Biochemist: We have a nanobody designed against a bacterial response regulator.

The target's sequence is: MPNKILIVEDNDNNRRLFQDILSFHGHEVAVASDGQEGVALARQLMPDLVLMDIQMPGMDGMSAGCQLKADPATRGLRIIALTSFAMQGDEAKFLAAGFDGYLSKPVSTRELPILVKKWLEATP

The starting nanobody's sequence is: QVQLQESGGGLVQAGGSLRLSCAKSGRPSSDYSYGWFRQAPGKEREFVAAILSVGDITNYADSVKGRFTILRDKGMNTAYLQMNSLEPEDTAVYYCAAHRYGGSSGRSKIFWGQGTQVTVSS

Co-folded model of the target and the binder:
């Protein structure tokens, strides 16, 4: 049975890219173009994994992730931050917000399916 | 329903070349991305190469990078895999796949071809 992945990303080319690659690797992939849509779809779909771009206009990914983690219905979702941040302490911010991991941009299209598989397999 | 037909497989000596073709049925469309996968006996199907609908961005497995080239002809609903410097380890059934961006539906679907055998003799 395929795993469900939600990608929240404001860049149209990146949304298409990520859906294409992960669909080729056997996943069901939905996309959202902003944080508000991302929160709504996460609630509707209850995906096995959320890839959340942090730097988005409007409701940013940190706010969207925090909202999902604050809601008992969605706090169990596995949410990985997509971020350009390379500063020391960025990981601590994501952990404090309840994110389950992060991935530095630019995202390698070769590595992405491998990393996604690892995250989906990392169950308690 | 989208159907894919591979052709161009066969037997070749190590160091040789082959070009695989994948013809997609239906109206020509620039919305499709194409991928090539391969499966050796007793192994799982593995990714080889993709050419995406966005900007014809290409992506390759490390084992074939520099030797294989994926190409597409949007006007003819066709994708190609040029395979150079073939090695016995490239022996497998090669499958074409196509994907159309599905947006928020989560219902995007991969269409698979029936496969074409490539055998590289030492």
């Amino acid at each position: 049975m395929p795993n469900k992945i939600l990608i929240v990303e404001d860049n149209d080319n990146n949304r298409r890219l990520f859906q294409d690659i992960l669909s080729f690797h056997g996943h069901e992939v939905a996309v959202a173009s902003d944080g508000q849509e991302g929160v709504a779809l996460a609630r509707q779909l209850m995906p096995d994994l959320v890839l959340m771009d942090i730097q988005m206009p409007g409701m940013d990914g940190m706010s969207a992730g925090c909202q999902l983690k604050a809601d008992p219905a969605t706090r169990g979702l596995r949410i990985i931050a997509l971020t350009s941040f390379a500063m020391q302490g960025d990981e601590a911010k994501f952990l404090a917000a309840g994110f389950d991991g992060y991935l530095s941009k630019p995202v390698s299209t070769r590595e992405l399916p491998i990393l996604v598989k690892k995250w989906l397999e990392a169950t308690p | 329903q989208v159907q894919l037909q591979e052709s161009g497989g066969g037997l070749v000596q190590a160091g040789g070349s082959l070009r695989l073709s994948c013809a997609k049925s239906g109206r020509p469309s620039s919305d499709y991305s194409y991928g090539w996968f391969r499966q050796a006996p007793g192994k799982e199907r593995e990714f080889v190469a993709a050419i995406l609908s966005v900007g014809d961005i290409t992506n390759y497995a490390d084992s074939v990078k520099g030797r294989f080239t994926i190409l597409r002809d949007k006007g003819m609903n066709t994708a190609y895999l040029q395979m150079n410097s073939l090695e016995p380890e490239d022996t497998a059934v090669y499958y074409c796949a196509a994907h159309r961006y599905g947006g928020s539906s989560g219902r995007s679907k991969i269409f698979w071809g029936q496969g074409t055998q490539v055998t590289v003799s030492s």

How does it sit?

Structural biologist: Every structure and binding effect here is a prediction from modeling, not a measurement. Numbering runs sequentially along each chain, without an antibody scheme.

The nanobody lies against a largely helical patch. Its Ser33, Phe37, Ala50, Ala97, His99 and Ile110 gather around the target's Phe24, with Ser33 and His99 also hydrogen-bonding to target Asp20. CDR2 stretches from the target's Asn13 to its Thr109, while CDR3 covers its Gln19 and Ser23. From the framework, Phe47 meets target His25, and Asp62 forms a salt bridge with target Arg110.

Biochemist: Is the Y101R variant expected to keep, gain or lose binding?

Structural biologist: It is likely to lose a great deal. Tyr101 in CDR3 rests against the target's Arg16, Gln19 and Val31, whereas the arginine variant has no reliable modeled pose. A positive charge so near target Arg16 may be unwelcome.

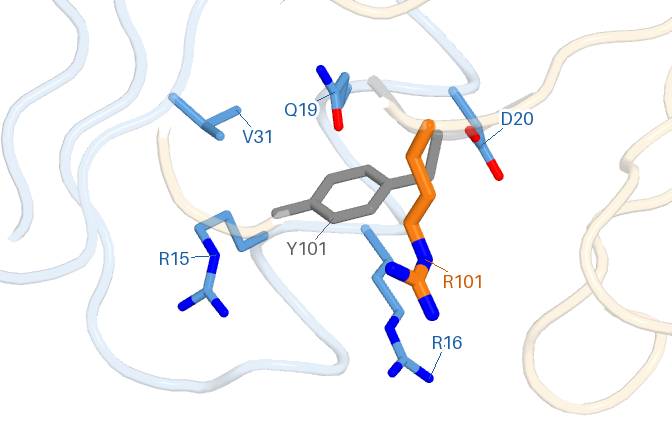
Y101R near target Arg16, Gln19 and Val31, with the old side chain gray, the new one orange and target residues blue. Throughout, dashed lines are the polar contacts of just the one model drawn; only those that persist from model to model count as bonds in the text.

Biochemist: Would I57W bind less well than the template, our best design so far?

Structural biologist: Yes, far less well, by prediction. Ile57 in CDR2 only grazes target Leu17, and with tryptophan the complex cannot be placed with confidence. Perhaps that light contact leaves too little room for a bulky indole.

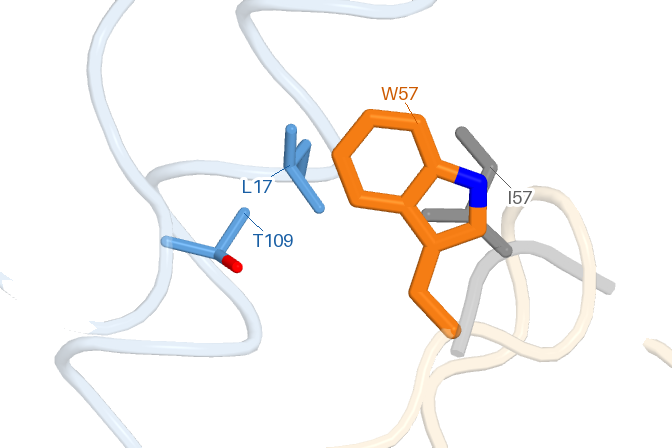
I57W with target Leu17 and Thr109.

Biochemist: Might Y101H be expected to bind more poorly?

Structural biologist: Yes, poorer binding is expected, though the drop is smaller than with arginine. Histidine offers a smaller, more polar ring where tyrosine meets target Arg16, Gln19 and Val31. Its pose is uncertain, so contacts cannot explain the loss.

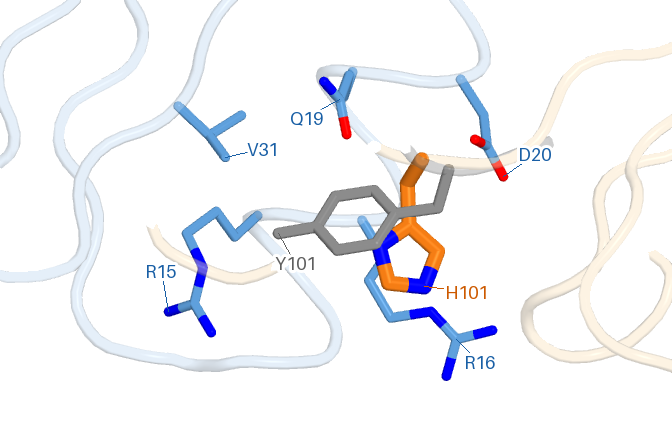
Y101H beside target Arg16, Gln19 and Val31.

Biochemist: I only have budget for variants that improve binding. Does I110Y qualify?

Structural biologist: It doesn't; predicted binding falls sharply. The nanobody's Ile110, in CDR3, nestles against target Ser23 and Phe24. Tyrosine yields no dependable pose, possibly because its long, rigid side chain crowds a spot that compact isoleucine fits.

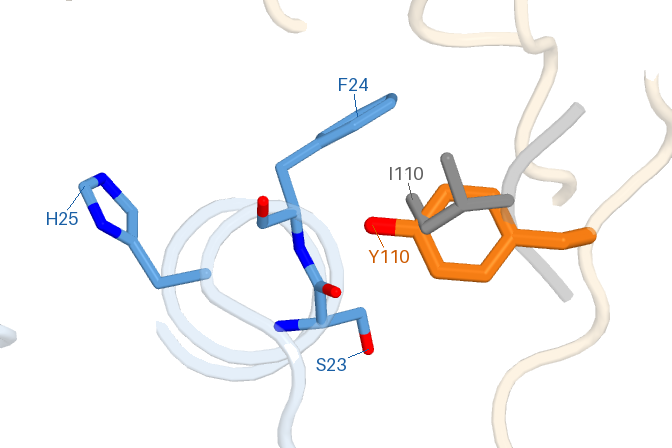
I110Y next to target Ser23, Phe24 and His25.

Biochemist: Should S108R keep, gain or lose binding?

Structural biologist: A large loss is predicted. Ser108 in CDR3 hydrogen-bonds to target Ser23, and the arginine variant settles into no convincing arrangement. A long, charged side chain may be hard to accommodate at such a short-range polar contact.

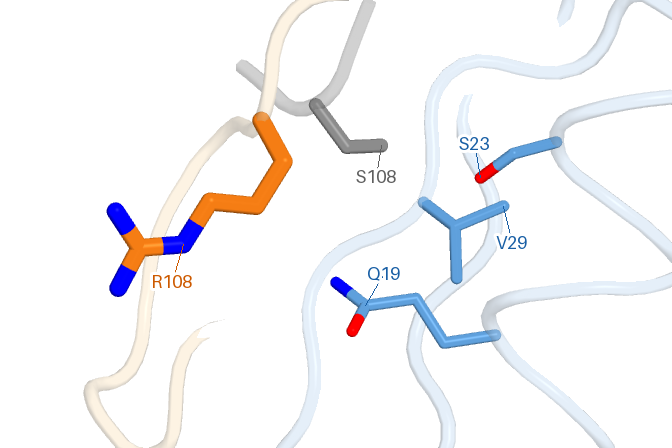
S108R with target Gln19, Ser23 and Val29.

Biochemist: Would S108N bind less well than the template?

Structural biologist: No, it is predicted to bind better, and it becomes the template. Asn108 keeps the hydrogen bond to target Ser23, adds one to the backbone of target Val29 and leans on target Gln19. The amide apparently reaches partners that serine cannot. Elsewhere, the nanobody's Arg107 gains a salt bridge with target Glu28, although its Lys65 comes near the like-charged target Arg110.

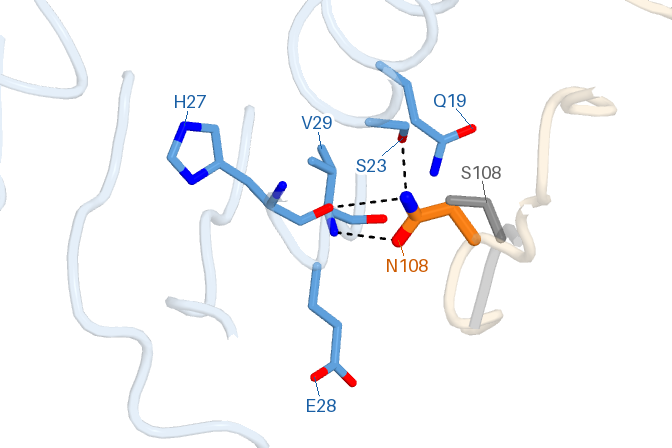
S108N among target Gln19, Ser23, Glu28 and Val29.

Biochemist: Might L52Y, H99L and S105G together be expected to bind more poorly?

Structural biologist: No; they should bind better, and all are carried forward. In CDR2, Tyr52 retains leucine's contacts with target Asp20, Ile21 and Phe24 and extends to Leu17. In CDR3, Leu99 gives up histidine's hydrogen bond to target Asp20 and its contact with Gln19, but still lies against Asp20, Ser23 and Phe24. Where Ser105 only brushes target Val31 and Leu41, Gly105 makes a backbone-to-backbone hydrogen bond with Val31.

The nanobody's Ser53 loses its bond to target Asp20, while Lys65 moves away from target Arg110. Fuller nonpolar packing and a more pliable loop could both help, but no mutation can take the credit alone.

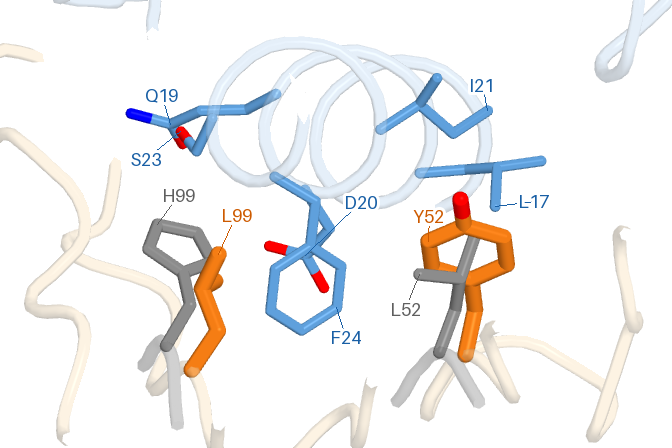
L52Y and H99L against target Leu17, Asp20, Ile21, Ser23 and Phe24.

Biochemist: If I pay only for improvements, does Y52I qualify?

Structural biologist: It doesn't; modeled binding drops steeply. Isoleucine touches the same target residues as tyrosine: Leu17, Asp20, Ile21 and Phe24. Its neighbors shift, with nanobody Val54 leaving target Leu17 and nanobody Asn59 gaining a hydrogen bond to target His25. These changes hardly explain so large a loss, though a broad ring may cover the helix better than a branched chain.

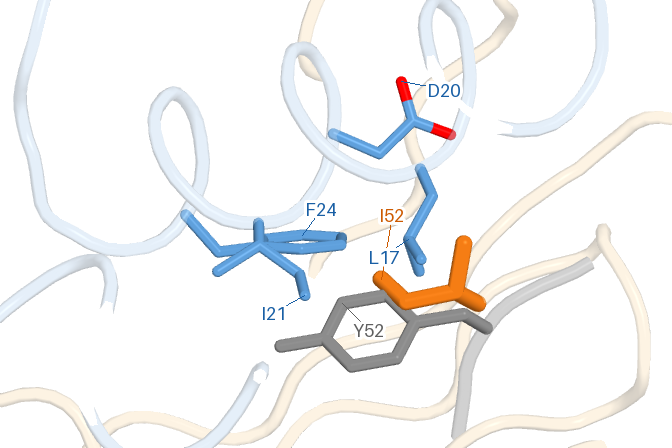
Y52I over target Leu17, Asp20, Ile21 and Phe24.

Biochemist: Is Y101S expected to keep, gain or lose binding?

Structural biologist: It is likely to gain, and it becomes the template. At this stage Tyr101 hydrogen-bonds to target Arg15 and rests on Arg16 and Gln19. Serine instead hydrogen-bonds to target Arg16 and Asp20, and nanobody Ile110 picks up contact with target Phe24.

The gain comes despite losing the nanobody's Asp31 salt bridge to target Arg16, its Ser104 bond to target Glu37 and its Gly105 bond to target Val31. I infer that a small hydroxyl can tuck close to the helix in a way that tyrosine, histidine and arginine cannot.

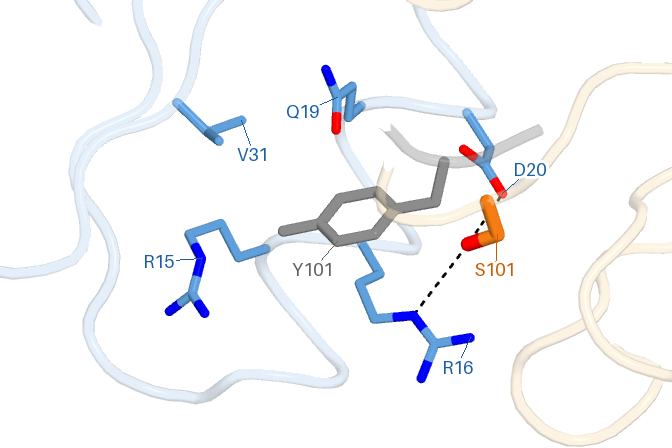
Y101S near target Arg15, Arg16, Gln19 and Asp20.

Biochemist: Would S53T, N59D and S101L combined bind less well than the template?

Structural biologist: Yes, the prediction is much weaker binding. Position 53 in CDR2 stays marginal, with threonine just skimming target Asp20. Asp59, also in CDR2, still touches target Thr109 but lacks asparagine's hydrogen bonds to that residue, including its backbone. Leu101 lies against target Arg16, Gln19 and Asp20 without serine's hydrogen bonds. New bonds elsewhere, such as nanobody Ser104 to target Glu37, seem not to compensate, but the blame cannot be divided.

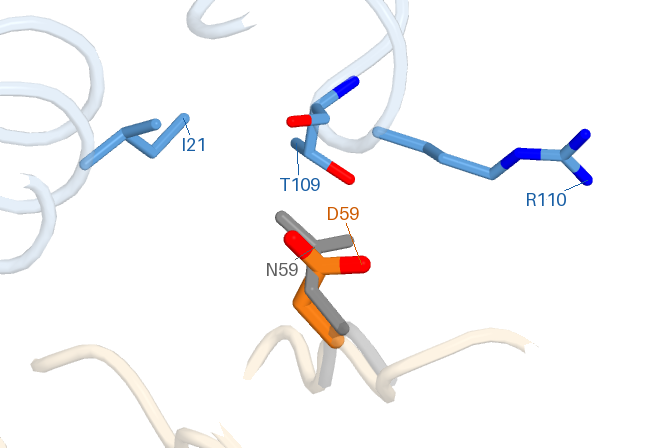
N59D beside target Ile21, Thr109 and Arg110.

Biochemist: Might Y52L with L99M and N108L be expected to bind more poorly?

Structural biologist: Yes, far poorer binding is expected. In the template, Tyr52 spans the target helix from Leu17 to Phe24, Leu99 meets target Asp20 and Phe24, and Asn108 now hydrogen-bonds to target Asp20. The variant has no trustworthy pose. Removing both the ring and the amide could be costly, though no single change is isolated.

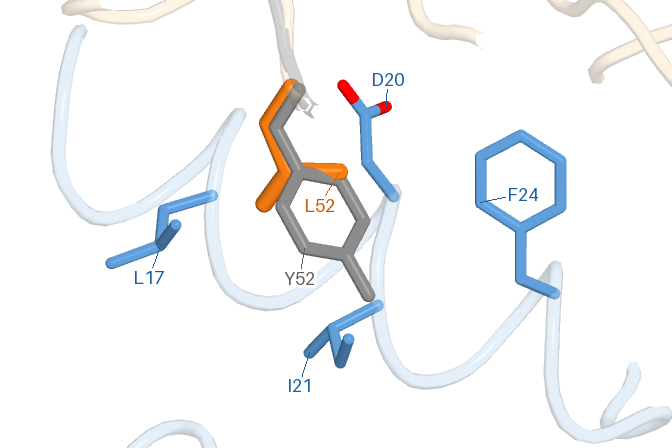
Y52L with target Leu17, Asp20, Ile21 and Phe24.

Biochemist: My budget covers only stronger binders. Does G35I make the cut?

Structural biologist: It doesn't; computed binding goes down heavily. Gly35 in CDR1 has only a faint contact with target Phe24. Isoleucine presses against that ring, but the nanobody's Phe37 and Ala50 lose touch with it. Glycine probably leaves the space that lets Phe24 settle among those residues.

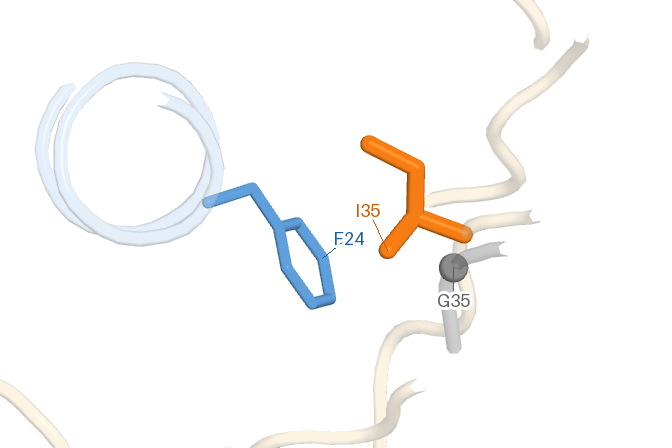
G35I next to target Phe24.

Biochemist: Is L99P likely to keep, gain or lose binding?

Structural biologist: It is likely to lose binding. Proline still contacts target Asp20 and Phe24, and nanobody Asn108 gains bonds to target Ser23 and Val29. Farther away, however, the nanobody's Asn59 releases target Thr109, and its Asp62 loses the salt bridge to target Arg110. Proline's constrained backbone may reshape CDR3 and tilt the whole nanobody.

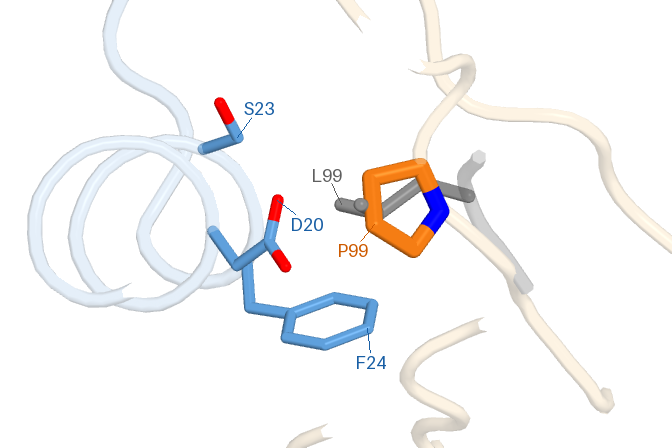
L99P against target Asp20, Ser23 and Phe24.

Biochemist: Would V54P bind less well than the template?

Structural biologist: Yes, less well in the model. Val54 in CDR2 lies across target Asn13, Arg16 and Leu17, whereas proline keeps only Arg16 and Leu17. The lost contact, or a stiffer loop, could account for the decline.

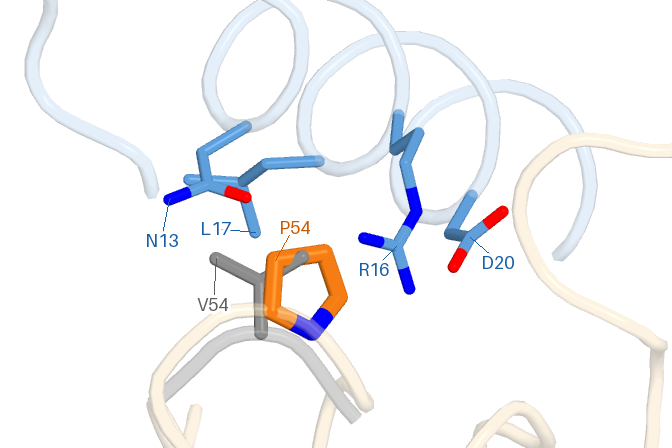
V54P near target Asn13, Arg16 and Leu17.

Biochemist: Might S33T, S53T and L99I together be expected to bind more poorly?

Structural biologist: Yes, poorer binding is expected. Thr33 in CDR1 keeps serine's hydrogen bond to target Asp20, and both it and Ile99 preserve the packing on target Asp20 and Phe24. Thr53 remains peripheral, grazing target Arg16. Yet the nanobody's Tyr52 loses target Phe24, which its Ala97 now touches, and its Ser101 loses the bond to target Arg16. Extra branching near the backbone may nudge these neighbors, though I cannot say which mutation is responsible.

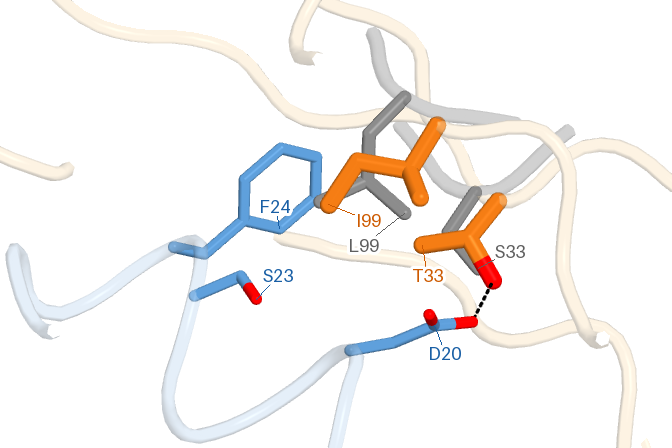
L99I and S33T beside target Asp20, Ser23 and Phe24.

Biochemist: With money only for improved binders, does L99D qualify?

Structural biologist: It doesn't; predicted binding goes far down. Aspartate still touches target Phe24, but puts a negative charge beside target Asp20, where leucine packs without one. Nanobody Ser101 also loses its bond to target Arg16. Charge repulsion next to a nonpolar ring plausibly outweighs the new bonds from nanobody Ser104 and Asn108 to target Glu37 and Ser23, respectively.

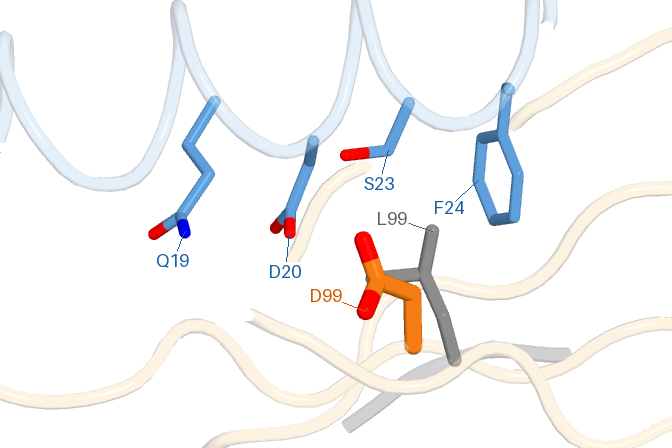
L99D with target Gln19, Asp20, Ser23 and Phe24.

Biochemist: Are Y52A, G103L and N108V together expected to keep, gain or lose binding?

Structural biologist: They are likely to lose much of it. Alanine removes the ring covering target Leu17, Ile21 and Phe24, and valine cannot make Asn108's side-chain hydrogen bond to target Asp20. Leucine adds bulk in CDR3, where Gly103 scarcely reaches target Gln19. No credible pose emerges, and any of these changes might contribute.

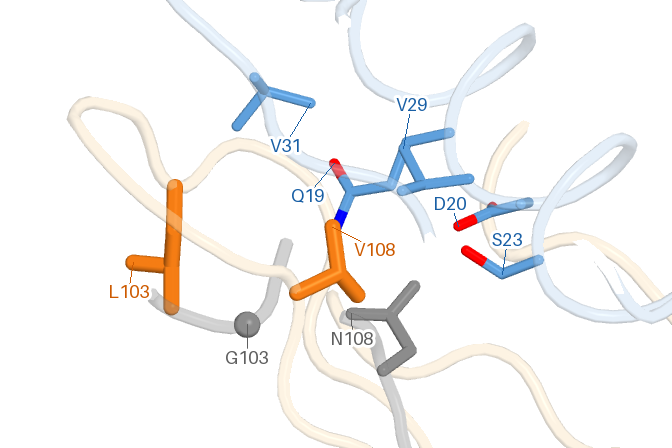
N108V and G103L near target Gln19, Asp20, Ser23, Val29 and Val31.

Biochemist: Which design is best overall?

Structural biologist: The one carrying L52Y, H99L, Y101S, S105G and S108N. It is predicted to bind far better than the starting nanobody, and its interface is modeled with confidence.

Its sequence is: QVQLQESGGGLVQAGGSLRLSCAKSGRPSSDYSYGWFRQAPGKEREFVAAIYSVGDITNYADSVKGRFTILRDKGMNTAYLQMNSLEPEDTAVYYCAALRSGGSGGRNKIFWGQGTQVTVSS

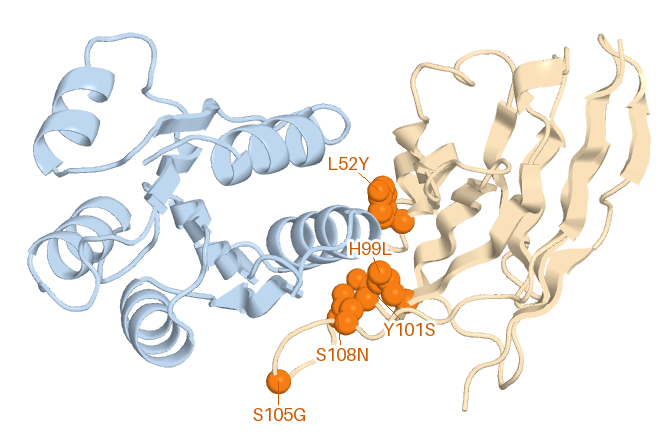
The whole final complex, with the target pale blue, the nanobody pale orange and side chains that differ from the start as orange spheres.

Biochemist: So what does this target want from a binder?

Structural biologist: The predictions favor a snug, mostly nonpolar cradle for target Phe24, built from nanobody Phe37, Ala50, Tyr52, Leu99 and Ile110, with Gly35 leaving room. Position 52 does best with a broad aromatic ring, and Val54 and Ile57 continue the packing along target Leu17.

Around target Asp20 they favor small, neutral hydrogen-bonding side chains: the nanobody's Ser33, Ser101 and Asn108, with Ser101 also engaging target Arg16. At the edge, the favored design keeps nanobody Asn59 bonded to target Thr109 and nanobody Asp62 paired with target Arg110.

On the nanobody, they argue against extra bulk at 35, 57 and 110, arginine at 101 or 108, proline at 54 or 99, and a negative charge at 99, beside the target's Asp20.